The binder covers a largely helical surface of a transcriptional antiterminator from Bacillota, where nonpolar patches lie among charged side chains, together with the N-terminal segment of the chain shown. It is a 67-residue minibinder that meets this surface with a helix and two strands.

Target sequence: MRPLSLELRLQLLQESGQISPEVAELTRWILKRVEERYGIAVTEENGAMFTTHLAVALQRLRSGEAIDQMLAEGLAEVKAYPEEWAFVNEVVAGEAGRRLGVTVPEAEIGFLAAHLITLVRPDGP

Starting binder sequence: MIKDFQLPFPLKGGSIEVEIVLDRAASYRSLFRDYLILEYFEYQFGETEELRKAKRAAREWLEEKRQ

Co-folded model of the target and the binder:
């Protein structure tokens, strides 16, 4: 099914047991920070996939199942965007540490950064 | 031109869908980031026919842009 809103998407993920209430709330908080930092609206139309990625990644971190491998070329690509790289490290990983007690490995940061760059830079370099 | 791929992602009790738009005219770097996103979703949700097709298209278009 395709939800009509990101809020409904997060409610479905939580009610189905895919994410915990704490993960759902952290995801909502992060989406607001993205909107504020980049001056964009994050909606079901542009952000369904990013929101799903973020939510399931945070849930994997809580379960000890973090992804720890990413192609070196992929890490190099995302590190060429220092503002988005810093956002994921400082805002996403930082708050995940505070709320969930987890450490976010570099691979998870890298994949989230790739997605954030795509979300906030539709035309790329 | 642009190809739209709907990638259903199963959830307990049904599935929740996402959509990725792969743009053949996009820059190499933009398409490469799309490819990375597809790799993540394949890792998270497992191989599906739709993910396999999307990844193949992205790889072919990346190769075209190298030459």
């Amino acid at each position: 099914m395709r939800p009509l809103s990101l809020e409904l998407r997060l409610q479905l993920l939580q009610e189905s047991g895919q994410i915990s209430p704490e993960v759902a709330e952290l995801t909502r908080w992060i989406l607001k920070r993205v909107e504020e930092r980049y001056g964009i609206a994050v909606t079901e139309e542009n952000g369904a996939m990013f929101t799903t990625h973020l939510a399931v990644a945070l849930q994997r971190l809580r379960s000890g199942e973090a992804i720890d491998q990413m192609l070196a070329e992929g890490l190099a690509e995302v590190k060429a965007y220092p503002e988005e790289w810093a956002f994921v490290n400082e805002v996403v990983a930082g708050e995940a540490g505070r709320r969930l007690g987890v450490t976010v490995p570099e691979a998870e940061i890298g994949f989230l950064a790739a997605h954030l760059i795509t979300l906030v830079r539709p035309d790329g370099p | 031109m642009i190809k739209d791929f709907q990638l259903p992602f199963p959830l307990k009790g049904g599935s929740i869908e996402v959509e990725i738009v792969l743009d053949r005219a996009a820059s190499y770097r933009s398409l490469f980031r799309d490819y990375l996103i597809l790799e993540y979703f394949e890792y998270q949700f497992g191989e599906t026919e739709e993910l396999r097709k999307a990844k193949r298209a992205a790889r072919e278009w990346l190769e075209e842009k190298r030459q």

All structures and binding outcomes described here are computed, not measured. Each trial mutates the working design, the best variant so far, and is compared with it.

Trial 1 combines V18→F and Q44→W and is predicted to bind far more weakly. Binder V18, on the second strand, rests against target M49, while Q44, on the helix, touches target V56 and hydrogen-bonds to R60. The variant cannot be placed reliably. Either aromatic ring may be too bulky, but their effects cannot be separated.

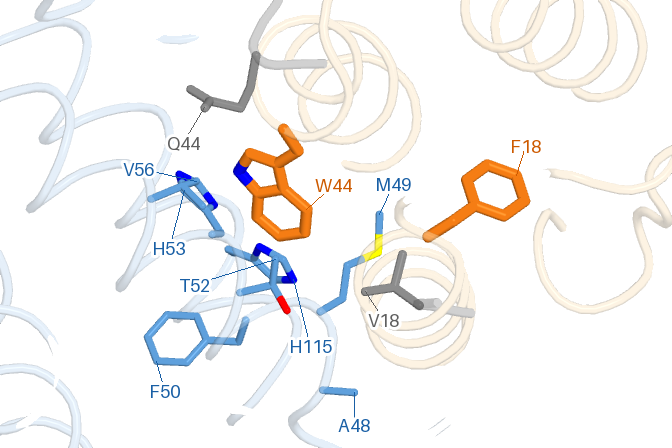
V18→F and Q44→W overlaid on the earlier pose, with old side chains gray, new ones orange and target residues, including M49, H53 and V56, blue. Throughout, dashed lines are the polar contacts of just the one model drawn; the discussion ignores those that don't recur across predictions.

In trial 2, Y28→E comes out far behind in the prediction, with no dependable binding pose. This helix tyrosine only grazes target E73, so lost contact explains little. Repulsion between the new glutamate and E73 is one possibility.

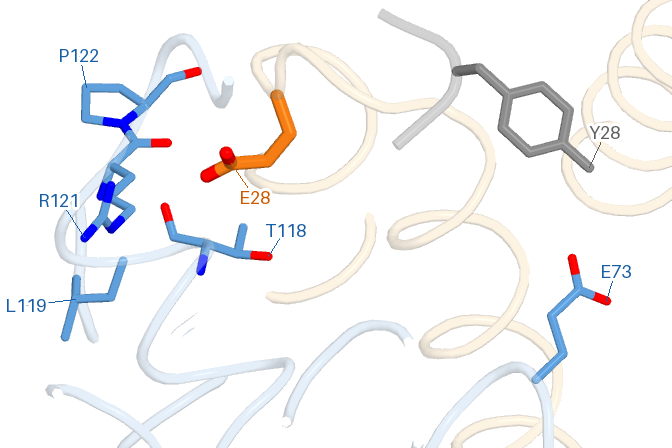
Y28→E overlaid on the earlier pose, with target E73, T118 and R121.

Trial 3, V18→W, is expected to give a much weaker binder. Valine's contact with target M49 gives way to an uncertain placement. Both aromatic replacements tried here accompany large losses, this one on its own, which suggests limited room beside the strand.

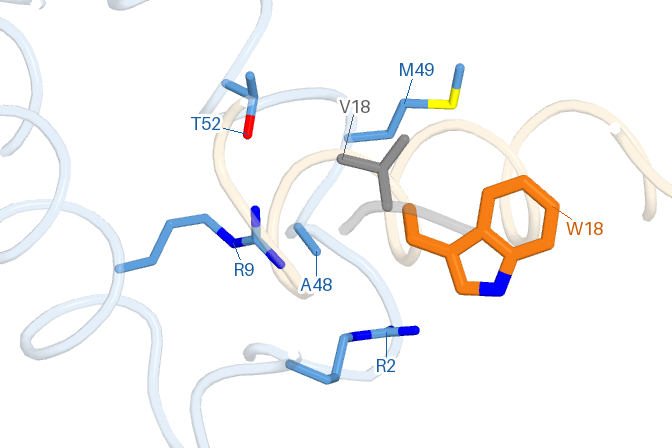
V18→W overlaid on the earlier pose, with target A48, M49 and T52.

With F32→H, trial 4 is predicted to bind more weakly. The phenylalanine extends from the binder helix across target E73, G74 and E77, whereas histidine only brushes E77. Glycine leaves a flat patch on a helix, which the larger, nonpolar ring probably covers better.

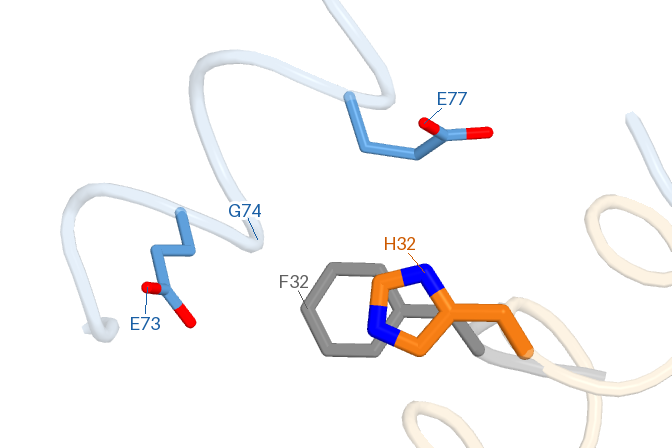
F32→H beside target E73, G74 and E77.

Trial 5 pairs L36→K with Y43→E and falls far behind in the prediction. On the binder helix, L36 sits among target M70, G74 and A114, and Y43 leans on target I67. The variant has no trustworthy pose. Burying a charge in leucine's nonpolar site is a plausible cost, although neither mutation is isolated.

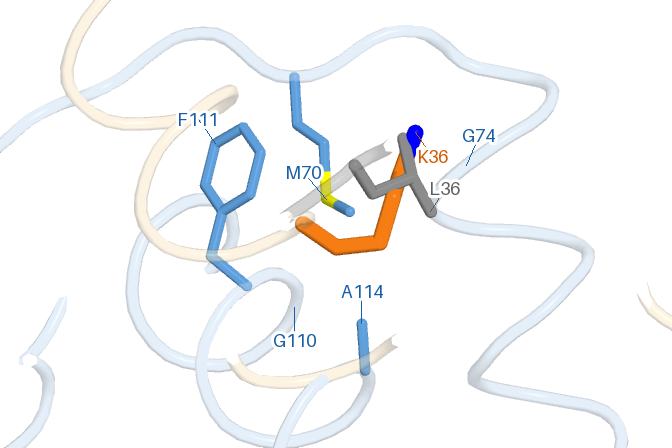
L36→K overlaid on the earlier pose, with target M70, G74 and A114.

For E17→R and F32→Y in trial 6, predicted binding is much weaker, and the complex is not modelled with confidence. Binder E17 holds the second strand to target M1 and R9 through backbone hydrogen bonds, and F32 covers target G74. Arginine might be repelled by the target's nearby arginines, or the tyrosine hydroxyl might fit poorly.

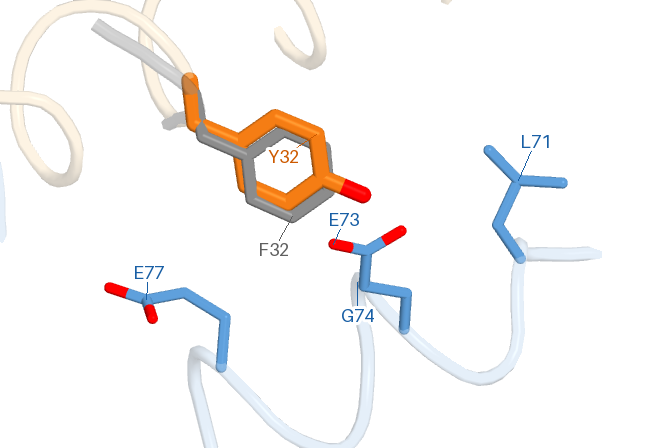
F32→Y overlaid on the earlier pose, with target E73, G74 and E77.

Trial 7 makes L36→F alone and is expected to be a far weaker binder. No reliable arrangement replaces leucine's fit against target M70, G74 and A114. Since phenylalanine is also nonpolar, the site appears to select for size and shape.

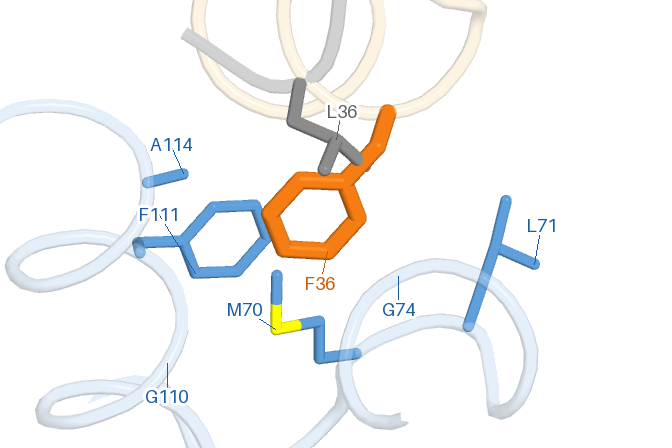
L36→F overlaid on the earlier pose, with target M70, F111 and A114.

R33→E and Y43→F put trial 8 far behind in the prediction, without a settled pose. From the binder helix, R33 forms a salt bridge with target E77 and a hydrogen bond with Y81. Reversing its charge would bring two acids together. That seems more disruptive than removing a hydroxyl near target I67, but the trial cannot apportion the loss.

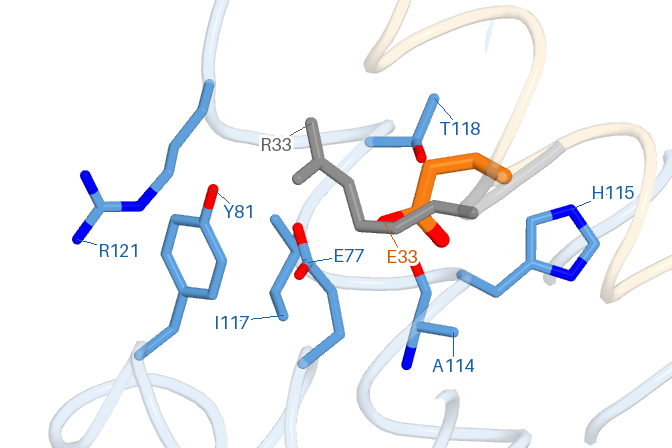
R33→E with target E77, Y81 and I117.

Trial 9, Y43→K, is predicted to bind far more tightly and becomes the working design. Lysine keeps the contact with target I67, presumably through its hydrocarbon stem. Elsewhere, binder P10 and E17 gain hydrogen bonds to target Q18 and M1, respectively, and binder L36 reaches target F111, while binder Q44 leaves target V56. Removing the ring may let the whole binder seat better, since the local contact alone does not explain the gain.

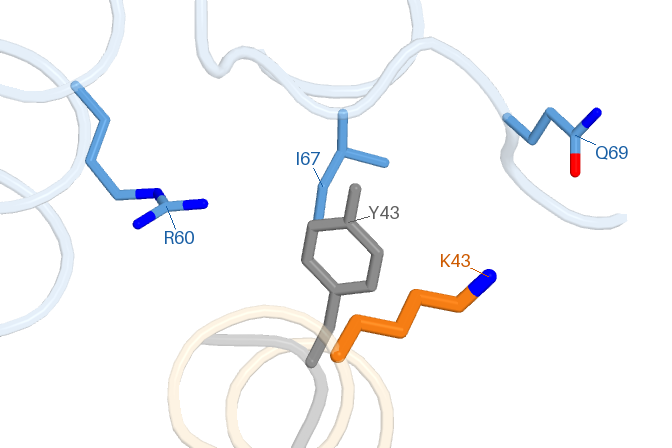
Y43→K with target R60, I67 and Q69.

In trial 10, I20→R yields a much weaker predicted binder whose position is uncertain. The isoleucine, on the second strand, lies against target M49. A long, charged side chain is probably a poor partner for that nonpolar methionine.

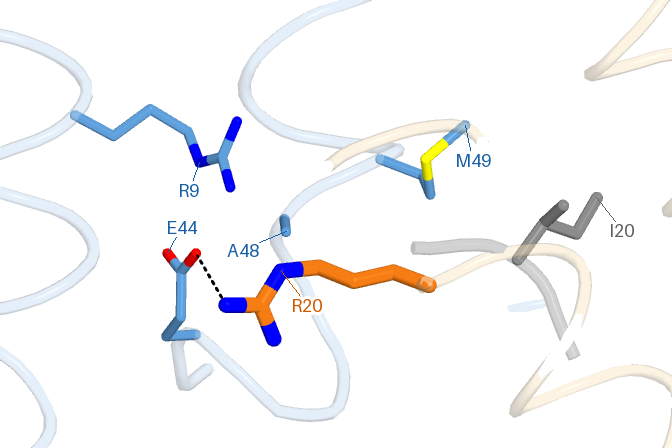
I20→R with target R9, A48 and M49.

Trial 11, K43→R, comes out about level in the prediction, so lysine stays. Arginine retains the contact with target I67 and adds a hydrogen bond to the backbone of Q69. That bond may do little more than replace one with water.

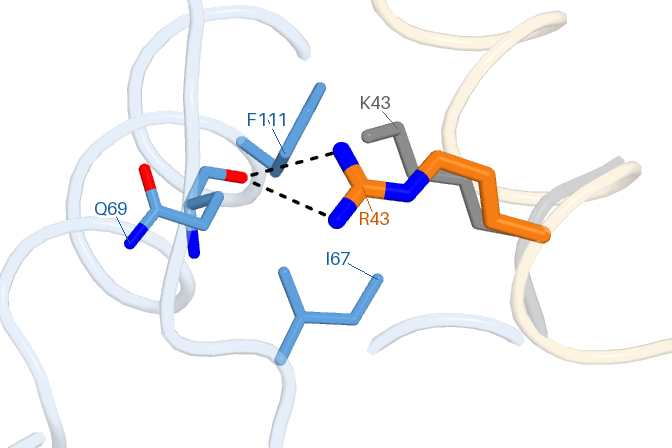
K43→R beside target I67, Q69 and F111.

Trial 12 joins F9→L to V18→M and is predicted to bind much more weakly. In the working design, F9 on the first strand contacts target L13, Q18, T52 and V56, and V18 contacts target M49 and T52. The variant lacks a credible pose. Crowding by methionine would agree with the earlier results at position 18, though the change at position 9 may contribute.

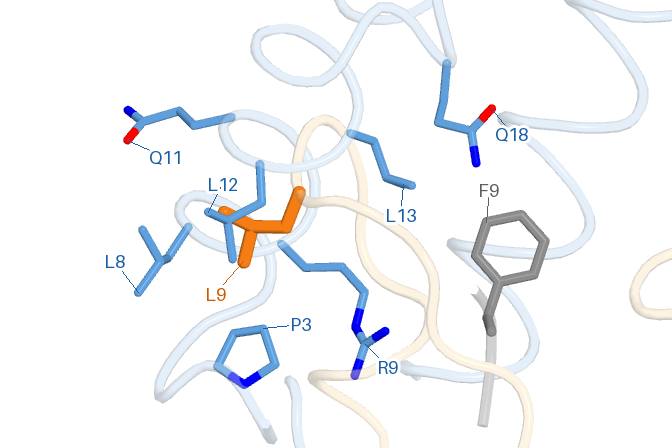
F9→L overlaid on the earlier pose, with target L12, L13 and Q18.

F41→H, in trial 13, comes out ahead in the prediction and is carried forward. This helix phenylalanine lies against target M49 and H53. Histidine gives up M49 but both touches and hydrogen-bonds to H53, so a polar ring seems to suit that neighbour. Binder Y40 also gains a hydrogen bond to target R60, amid packing shifts that include binder I20 parting from target M49.

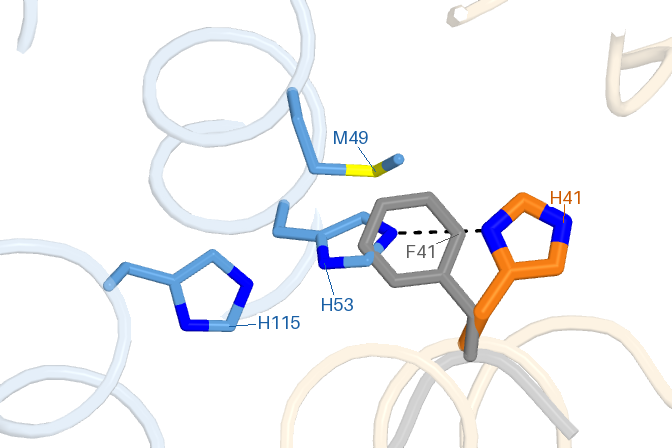
F41→H with target M49, H53 and H115.

Trial 14 introduces F9→V and D34→K and is expected to be a stronger binder, so both enter the working design. Binder F9, by now resting only on target L13, gives way to a valine against T52. On the helix, lysine lies along target T118, which aspartate scarcely reached, and binder I20 regains target M49. Better seating of the strands or lysine's longer reach could be responsible.

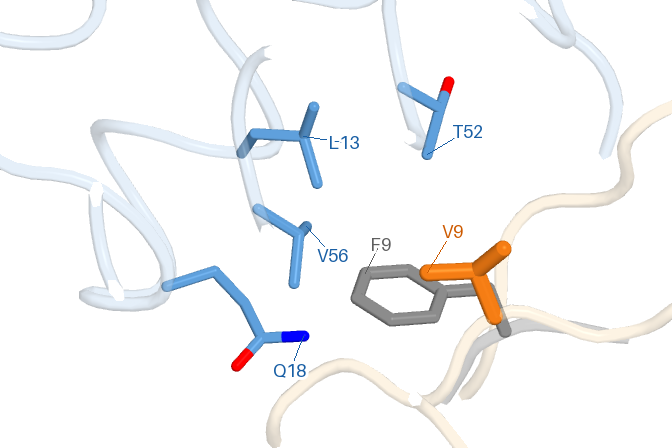
F9→V with target L13, Q18, T52 and V56.

In trial 15, P10→D with K43→I leaves predicted binding essentially unchanged, and neither is kept. The first strand still bonds to target Q18 through the backbone at position 10, which evidently does not require proline. Isoleucine touches target I67 and F111 as lysine does, suggesting that a positive charge is not essential at position 43.

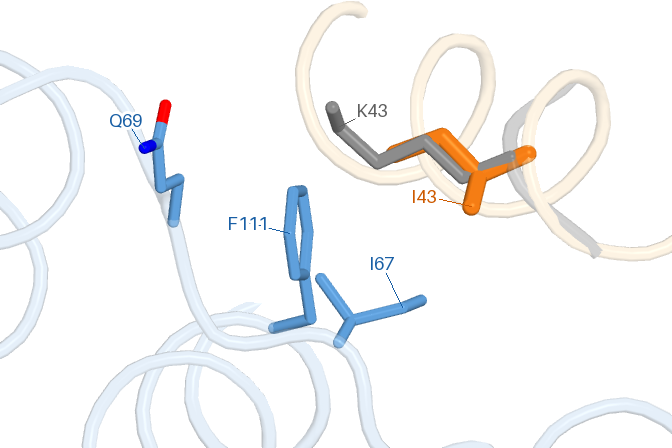
K43→I beside target I67, Q69 and F111.

Trial 16, E19→L with E39→S, roughly ties with the working design in the prediction and is not adopted. On the second strand, a salt bridge to target R2 becomes a packing contact, while helix position 39 skims target F111 with either side chain. The new packing may offset the lost charge pair.

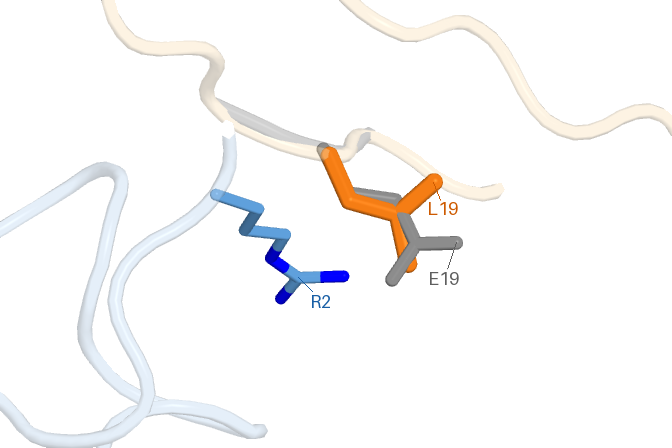
E19→L beside target R2.

With Q44→L, trial 17 is expected to bind about as well, and glutamine remains. Its hydrogen bonds to target R60 and the backbone of H53 and A57 are exchanged for leucine's contacts with H53 and I67. Binder Y40 also loses its bond to target R60. Nonpolar burial seems to compensate for the polar interactions.

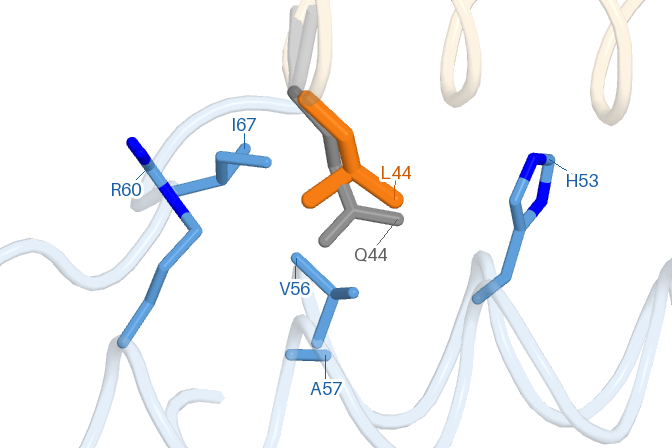
Q44→L with target H53, A57, R60 and I67.

Trial 18, I16→M, makes no appreciable difference to predicted binding and is set aside. Methionine preserves this strand position's contacts with target P3, R9 and L13 and adds L12. The cost of ordering a more flexible side chain may cancel the added contact.

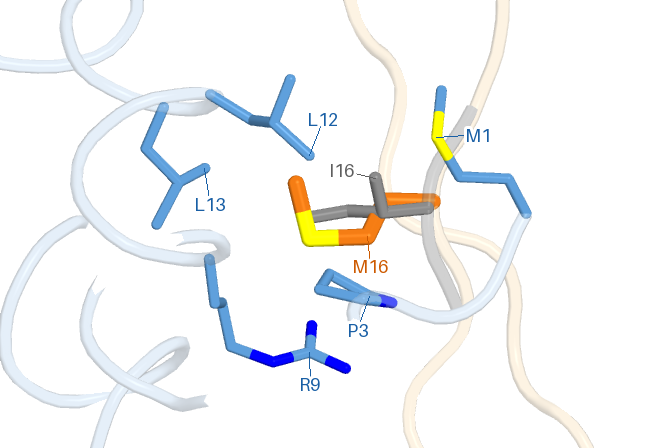
I16→M with target P3, R9, L12 and L13.

The best design overall comes from trial 14. It carries F9→V, D34→K, F41→H and Y43→K, has a confidently modelled interface, and is predicted to bind far more tightly than the start.

Final binder sequence: MIKDFQLPVPLKGGSIEVEIVLDRAASYRSLFRKYLILEYHEKQFGETEELRKAKRAAREWLEEKRQ

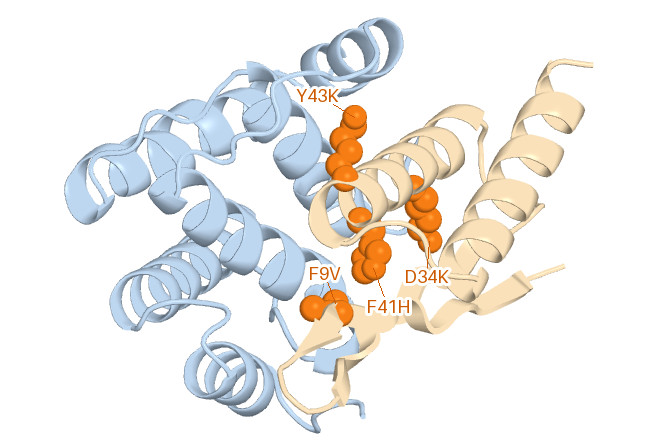
The final complex, with the target pale blue, the binder pale orange and the side chains that differ from the start as orange spheres.

Against this target, the predictions favor a binder helix with closely fitted nonpolar side chains and matched polar partners. Binder F32 covers target G74, L36 fits between target M70 and A114, R33 pairs with target E77, and H41 hydrogen-bonds to target H53. Binder R29, I37 and Y40 also make broad contact but are untested. At position 43, a non-aromatic side chain with a hydrocarbon portion for target I67 is preferred, while position 44 accepts glutamine or leucine. Along the strands, the favored pattern is backbone pairing with target M1, a small valine at 18 and a nonpolar isoleucine at 20 against target M49, with more freedom at 10, 16 and 19. Binder V9 and K34 are supported only as a pair.

The predictions disfavor tryptophan at 18, arginine at 20, glutamate at 28, histidine at 32 and phenylalanine at 36. Less certainly, because the evidence comes from paired mutations, they also argue against other large residues at 18, an acid at 33 and a charge at 36.